# Side-chain changes in a minibinder against a halobacterial output domain

The binder covered a mixed surface on its target, a halobacterial output domain-containing protein from Halobacteria: a strand edge, a neighbouring helical stretch and the hydrophobic patch between them, rimmed by charged residues.

Target sequence: MGQSLAVDTDEVHERIVTGVATLEGIDPLSLPPLFEAVDPDALAAIFATTESGERRAGRIGFSYADHEITVEFDQCGDPVVTID

Starting 65-residue binder: GSKKKIKNVFVDIDSELSKKEKEKVIRFVKSAVKNAKKKGFDVIITVRNKNAPKFYLELYEKILQ

Co-folded model of the target and the binder:
Amino acid sequence: MGQSLAVDTDEVHERIVTGVATLEGIDPLSLPPLFEAVDPDALAAIFATTESGERRAGRIGFSYADHEITVEFDQCGDPVVTID
Amino acid sequence: GSKKKIKNVFVDIDSELSKKEKEKVIRFVKSAVKNAKKKGFDVIITVRNKNAPKFYLELYEKILQ
């Protein structure tokens, strides 16, 4: 069972990196930077509210540092980051 | 290995996306695919948007170039 945590949208990047570091038992500074896996501005834009302030729903998945990352988001709650 | 591991990159978004938002999704998927291929993985791309089916075609075309 992987780790899942609801976080503020502007904390998704940090959650991914720190979550992987925790699972591997190492300093987050020892991991490759997230931008080498995905474009972090593009990732943040996916979670962003629309021009009218509405939240969007969806999920995305990608690989980072040999872990599978899923980010789930909906209109009501904070994004949930799952690290497998 | 030559035979490799397959990594999944997926995007499933329910709402309509503006042109700028579509470009950001394309950049996200391209960066994730590029990184996985650089590490020697084949990549499966899964894209769903029930409210904008043409976006899936646009995304695949731009990523495959």
């Amino acid at each position: 069972m992987g780790q899942s945590l609801a976080v503020d949208t502007d904390e998704v990047h940090e959650r991914i990196v720190t979550g992987v570091a925790t699972l591997e038992g190492i300093d987050p500074l020892s991991l490759p930077p997230l931008f080498e896996a995905v474009d972090p501005d593009a990732l943040a834009a996916i979670f962003a509210t629309t021009e009218s302030g509405e939240r969007r729903a969806g999920r995305i998945g990608f690989s980072y540092a040999d872990h599978e990352i899923t980010v789930e988001f909906d209109q009501c709650g904070d994004p949930v980051v799952t690290i497998d | 290995g030559s035979k490799k591991k397959i990594k999944n990159v997926f995007v499933d978004i329910d709402s309509e996306l503006s042109k700028k938002e579509k470009e950001k999704v394309i950049r996200f998927v391209k960066s994730a695919v590029k990184n996985a291929k650089k590490k020697g993985f084949d990549v499966i791309i899964t894209v769903r948007n029930k409210n904008a089916p043409k976006f899936y075609l646009e995304l695949y075309e731009k990523i495959l170039q």

The binder's first strand paired with the target's backbone at Ala57, Arg59 and Gly61, while its first helix laid Phe28 against the hydrophobic patch. Every structure here was predicted, and every outcome was computed from those models rather than measured.

## Trial 1: I13V, V25L and A32L

With I13V, V25L and A32L, the modelled interface deteriorated sharply. Binder Ile13 had rested against target Ile46, which Val25 grazed, and Ala32 had shared a backbone hydrogen bond with target Ala37. The variant could not be placed reliably; leucine may have crowded position 32, although no change was isolated.

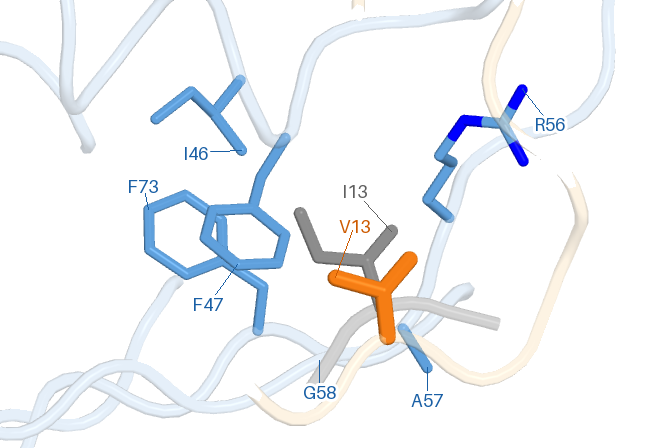
I13V near target Ile46 and Phe73, with the old side chain gray, the new orange and the target's residues blue. Only one of the repeated predictions is pictured each time, with dashes for its possible hydrogen bonds; the discussion ignores those that don't recur across predictions.

## Trial 2: A32N

A32N alone made the modelled interface deteriorate, leaving its geometry uncertain. The binder's helix had approached target Ala37 backbone to backbone, probably leaving little room for a larger, polar side chain.

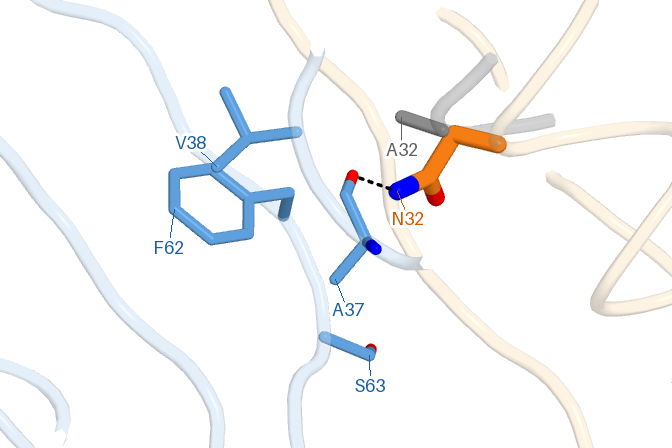
A32N beside target Ala37, Val38 and Phe62.

## Trial 3: F10V and A32T

Under F10V and A32T, the modelled interface deteriorated, and no dependable arrangement emerged. Binder Phe10 had lain across target Arg59, Ile60 and Gly61. Valine offers less surface, and β-branched threonine suits helices poorly, so either change could have been responsible.

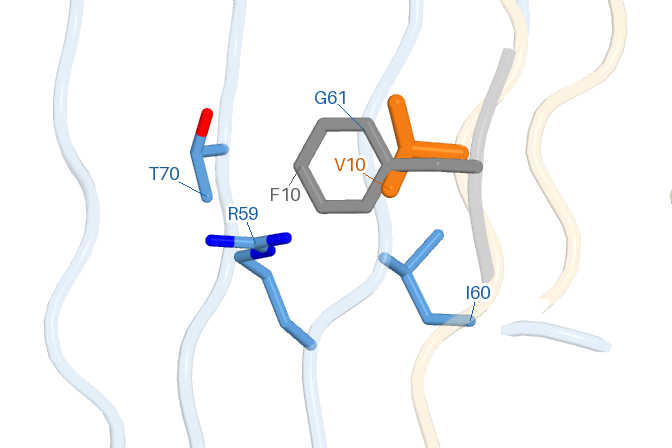
F10V beside target Arg59, Ile60 and Gly61.

## Trial 4: K24V

K24V improved the modelled interface and was carried forward. On the binder's first helix, lysine had contacted target Ala45, whereas valine met both Ala42 and Ala45. A compact nonpolar group plausibly suited these methyl side chains, even though binder Ile13 lost contact with target Ile46.

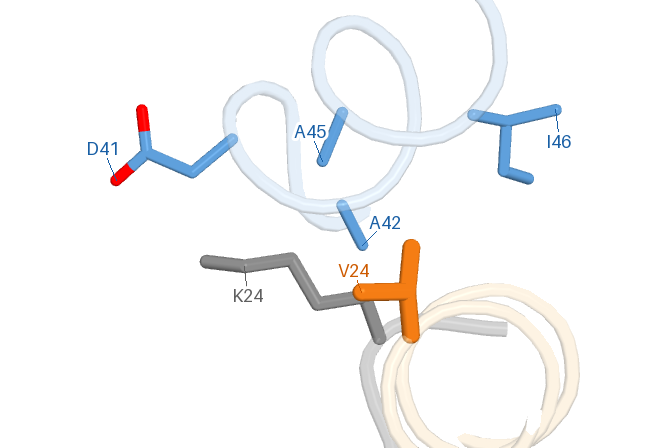
K24V facing target Ala42 and Ala45.

## Trial 5: F10V, R27A and A32L

Combining F10V, R27A and A32L caused a large deterioration from the best design so far, with no credible placement in the model. The changes removed the binder's Phe10 ring and Arg27's salt bridge to target Asp39, and added bulk near target Val38. Their effects could not be separated.

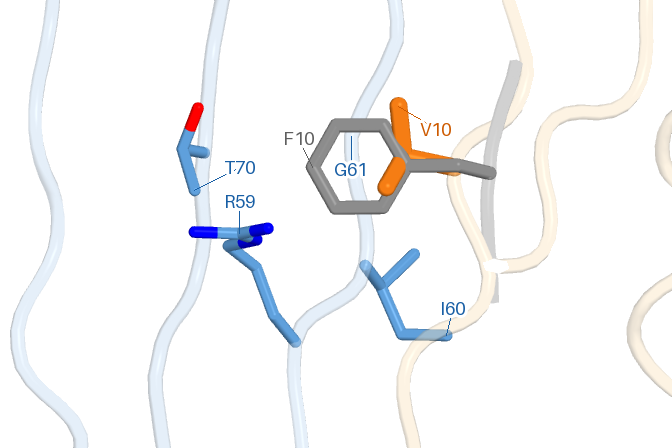
F10V near target Gly61 and Thr70.

## Trial 6: S15V, R27W and N35M

The modelled interface deteriorated greatly with S15V, R27W and N35M. Binder Trp27 touched target Asp39, Asp41 and Ala42 but could form no salt bridge. Met35 lacked asparagine's hydrogen bond to the target's Glu36 backbone, and Val15, in a binder loop, found no lasting partner. Trading polar groups for nonpolar ones along an acidic rim was a likely cost.

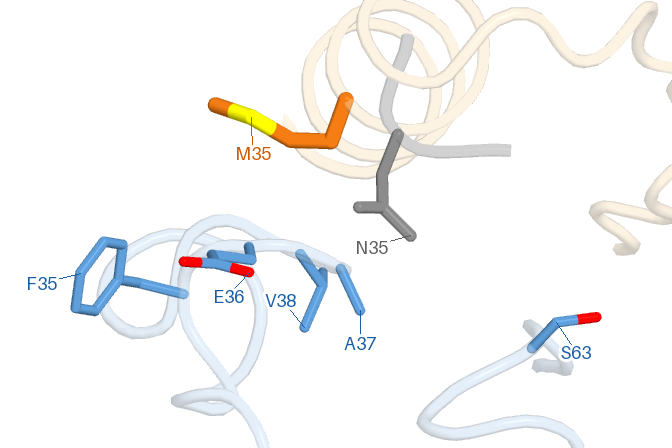
N35M beside target Glu36 and Ala37.

## Trial 7: N35Y

N35Y left the modelled interface essentially unchanged and was not kept. The binder's tyrosine still met target Glu36 and Ala37, reached Ser63 and Tyr64, and hydrogen-bonded to the backbone of Ala65 instead of Glu36. Its wider reach brought no evident gain.

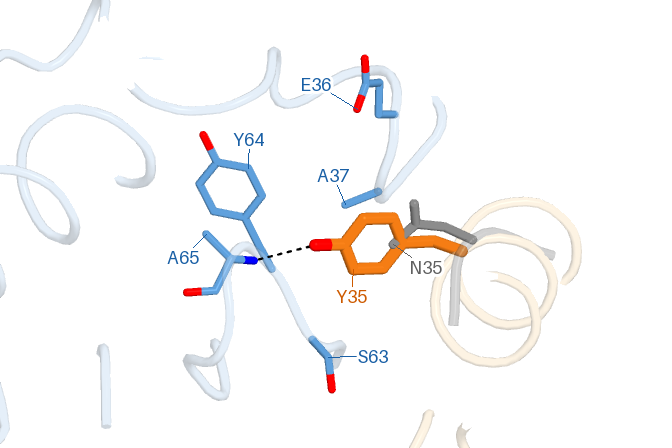
N35Y among target Glu36, Tyr64 and Ala65.

## Trial 8: V11W and R27H

After V11W and R27H, the modelled interface deteriorated severely and the binder had no well-defined position. Tryptophan may have been too bulky for the pairing strand, where Val11 had only brushed target Arg59. Histidine, short and mostly neutral, was unlikely to replace arginine opposite target Asp39.

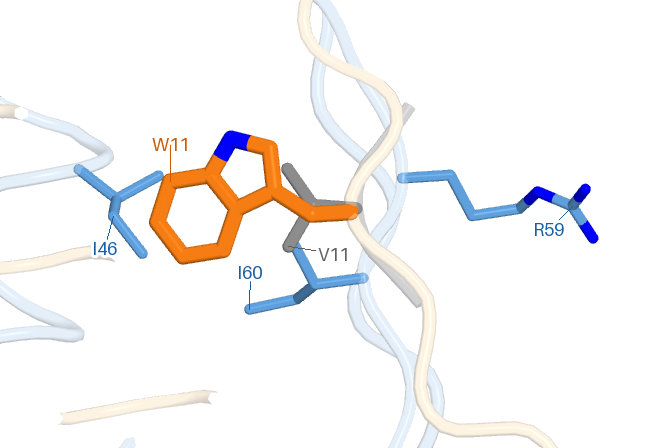
V11W near target Ile46, Arg59 and Ile60.

## Trial 9: N35Y and A36L

Together, N35Y and A36L improved the modelled interface, and both were kept. Binder Tyr35 again bonded to the target's Ala65 backbone. Leu36 reached target Ser63, which alanine had not, while binder Lys7 lost that contact. Since N35Y alone had been neutral, the longer side chain at 36 appeared to supply the gain, at least alongside tyrosine.

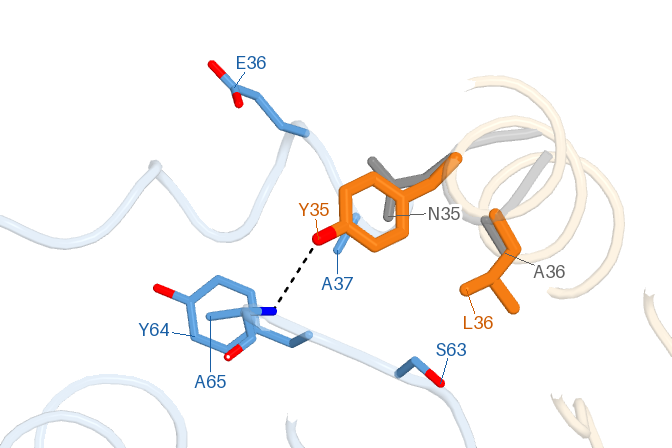
N35Y and A36L beside target Ser63, Tyr64 and Ala65.

## Trial 10: L17G, V24L and F28R

A steep deterioration of the modelled interface followed L17G, V24L and F28R, with no trustworthy complex predicted. Binder Phe28 had nestled among target Val38, Leu43, Ile46, Ile60 and Phe62. Burying a charge there was the likeliest problem, although a looser loop at 17 or extra bulk at 24 could have contributed.

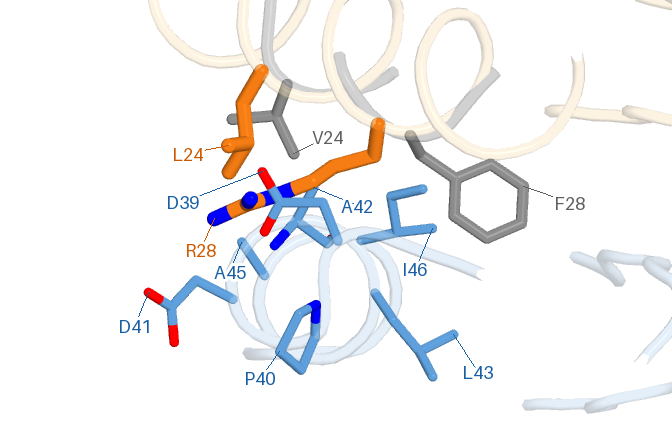
F28R and V24L, laid onto the earlier design's pose, near target Ala42, Leu43 and Ile46.

## Trial 11: D14V, V25L and Y35F

With D14V, V25L and Y35F, the modelled interface deteriorated. Binder Val14 preserved the backbone bond to target Ala57, and Leu25 gained packing against target Ile46. The binder's Phe35, lacking a hydroxyl, lost the bond to target Ala65, along with contact to Tyr64. Those losses may have mattered, but the trial did not isolate them.

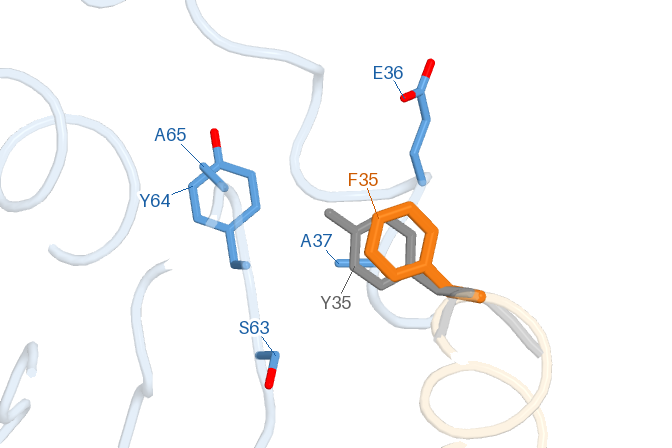
Y35F beside target Tyr64 and Ala65.

## Trial 12: S2N and F41Y

S2N and F41Y made no appreciable difference to the modelled interface and were set aside. Both lay in binder loops: residue 2 made no consistent contact, and Tyr41 merely skimmed target Asp66.

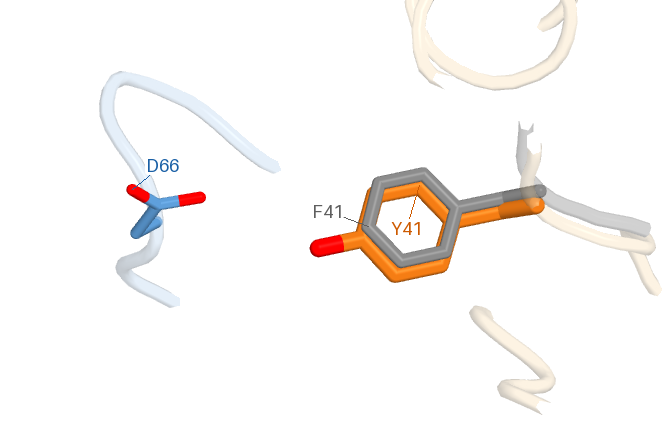
F41Y near target Asp66.

## Trial 13: E21M, A32G and Y35N

The modelled interface held steady under E21M, A32G and Y35N, which were not adopted. Binder Met21 lay against target Arg56 without glutamate's salt bridge, Gly32 stayed near target Ala37, and Asn35 gave up the bond to target Ala65. Neither polar interaction seemed essential, unless the changes offset one another.

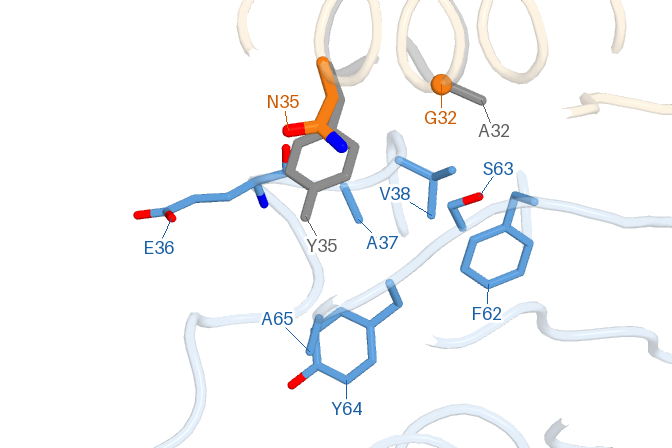
Y35N and A32G near target Ala37, Val38 and Ala65.

## Trial 14: F41Y, R48K and L59V

F41Y, R48K and L59V improved the modelled interface and joined the best design so far. Binder Tyr41 only brushed target Asp66, while Lys48 in the second strand and Val59 in the second helix, like their predecessors, had no regular target partner. Binder Phe10 gained contact with target Thr70, but the changed residues' own contacts did not explain the result.

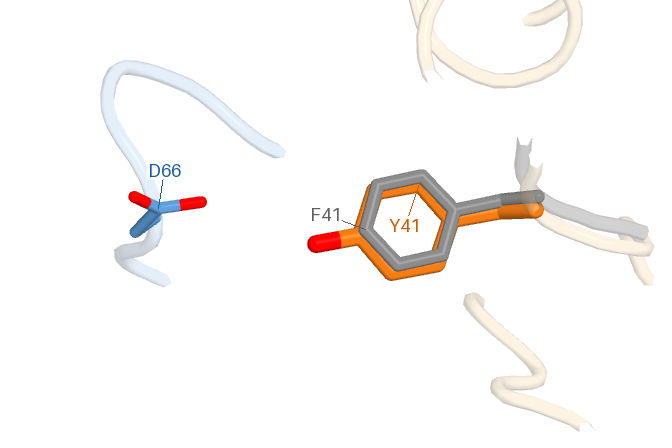
F41Y beside target Asp66.

## Trial 15: R27N

On its own, R27N caused the modelled interface to deteriorate. Binder Arg27 had paired with target Asp39 and leaned on Ala42, whereas the shorter, neutral asparagine scarcely reached either. Both length and positive charge probably counted here.

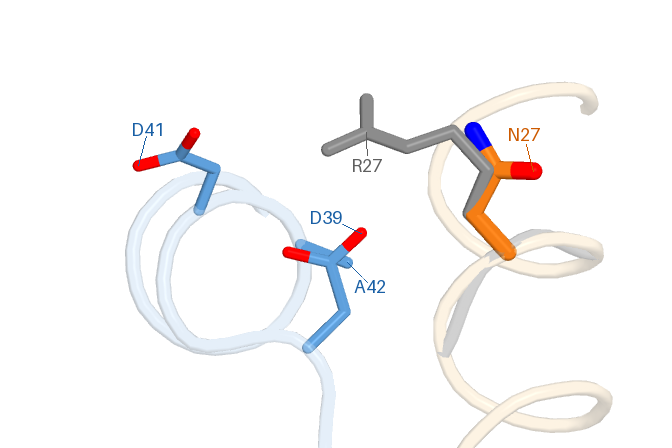
R27N opposite target Asp39 and Ala42.

## Trial 16: V24K

The reversion V24K left the modelled interface much as it was, so valine stayed. Binder residues 24 and 27 lost contact with target Ala42, but Ile13 and Val25 gained it with target Ile46. This possible compensation suggested that valine's earlier advantage depended on context.

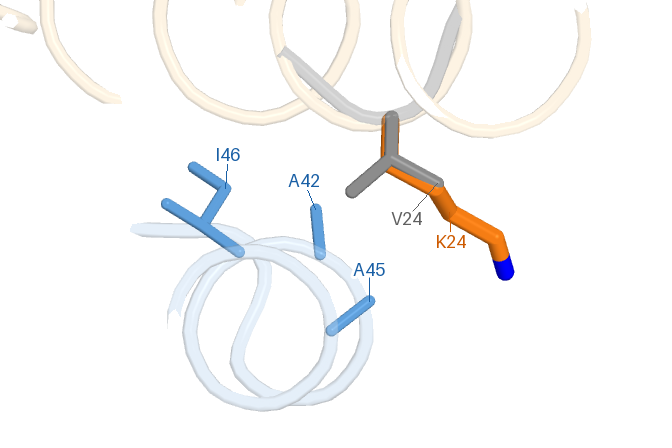
V24K facing target Ala42, Ala45 and Ile46.

## Trial 17: S15A, A32N and N51D

The modelled interface deteriorated with S15A, A32N and N51D. Binder Asn32 went beyond alanine's light contacts, hydrogen-bonding to target Ala37 and Ser63 and pressing against Val38 and Phe62. In the binder's loops, Ala15 met target Arg56 and Asp51 made no stable contact. The added contacts did not explain the decline, though burying an amide in a tight space may have been costly.

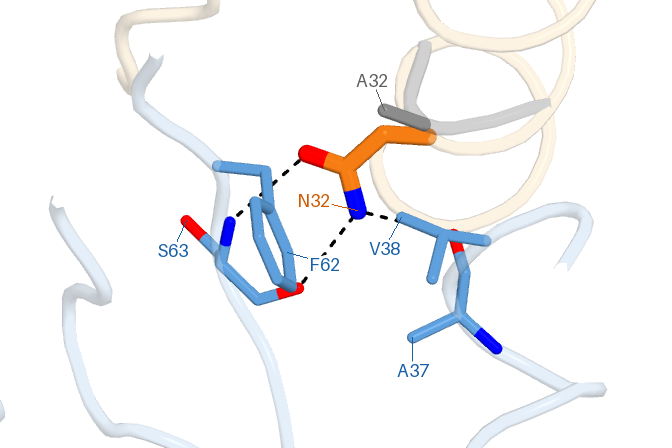
A32N among target Ala37, Val38, Phe62 and Ser63.

## Trial 18: V9T, F10K and Y35F

V9T, F10K and Y35F made the modelled interface deteriorate drastically, leaving the binder's placement unresolved. Binder Val9 had hardly touched the target, but Phe10 had covered target Arg59, Ile60, Gly61 and Thr70. Losing that ring was a plausible cause, confounded by the other changes, including removal of the hydroxyl at 35.

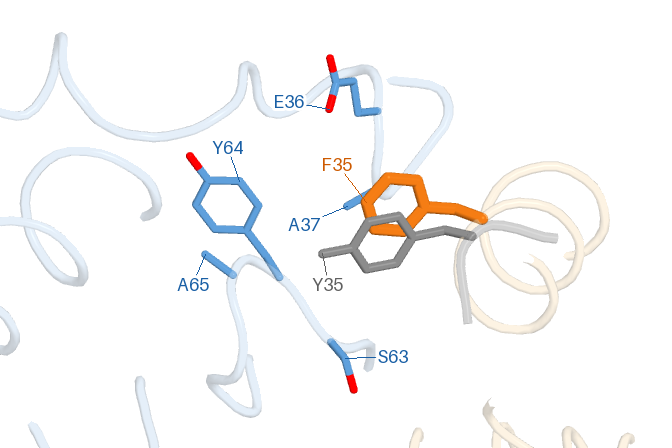
Y35F, laid onto the earlier design's pose, near target Glu36, Ala37 and Ala65.

## What the target asked of a binder

The best design overall came from trial 14 and carried K24V, N35Y, A36L, F41Y, R48K and L59V. Its modelled interface was confidently predicted and greatly improved over the start.

Final sequence: GSKKKIKNVFVDIDSELSKKEKEVVIRFVKSAVKYLKKKGYDVIITVKNKNAPKFYLEVYEKILQ

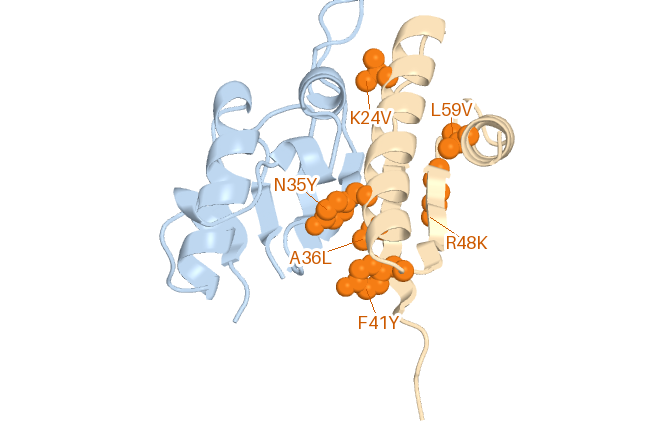
The whole final complex, with the target pale blue, the binder pale orange and side chains differing from the start as orange spheres.

The predictions favored a binder strand whose residues 10, 12 and 14 paired with the backbone of target Gly61, Arg59 and Ala57, with an aromatic Phe10 lying across it. On the binder's helix, they favored Phe28 in the hydrophobic patch, a long, positive Arg27 and a hydrogen-bonding Ser31 at target Asp39, and a small residue at 32. Leu36 alongside Tyr35 extended the interface, whereas nonpolar Val24 helped only in one setting. Binder Lys7 and Glu21 formed salt bridges with target Glu68 and Arg56, the first untested and the second apparently dispensable.

The predictions disfavored every variant that replaced binder Phe10, Arg27 or Phe28, or enlarged Ala32, although only positions 27 and 32 among these were tested by single changes.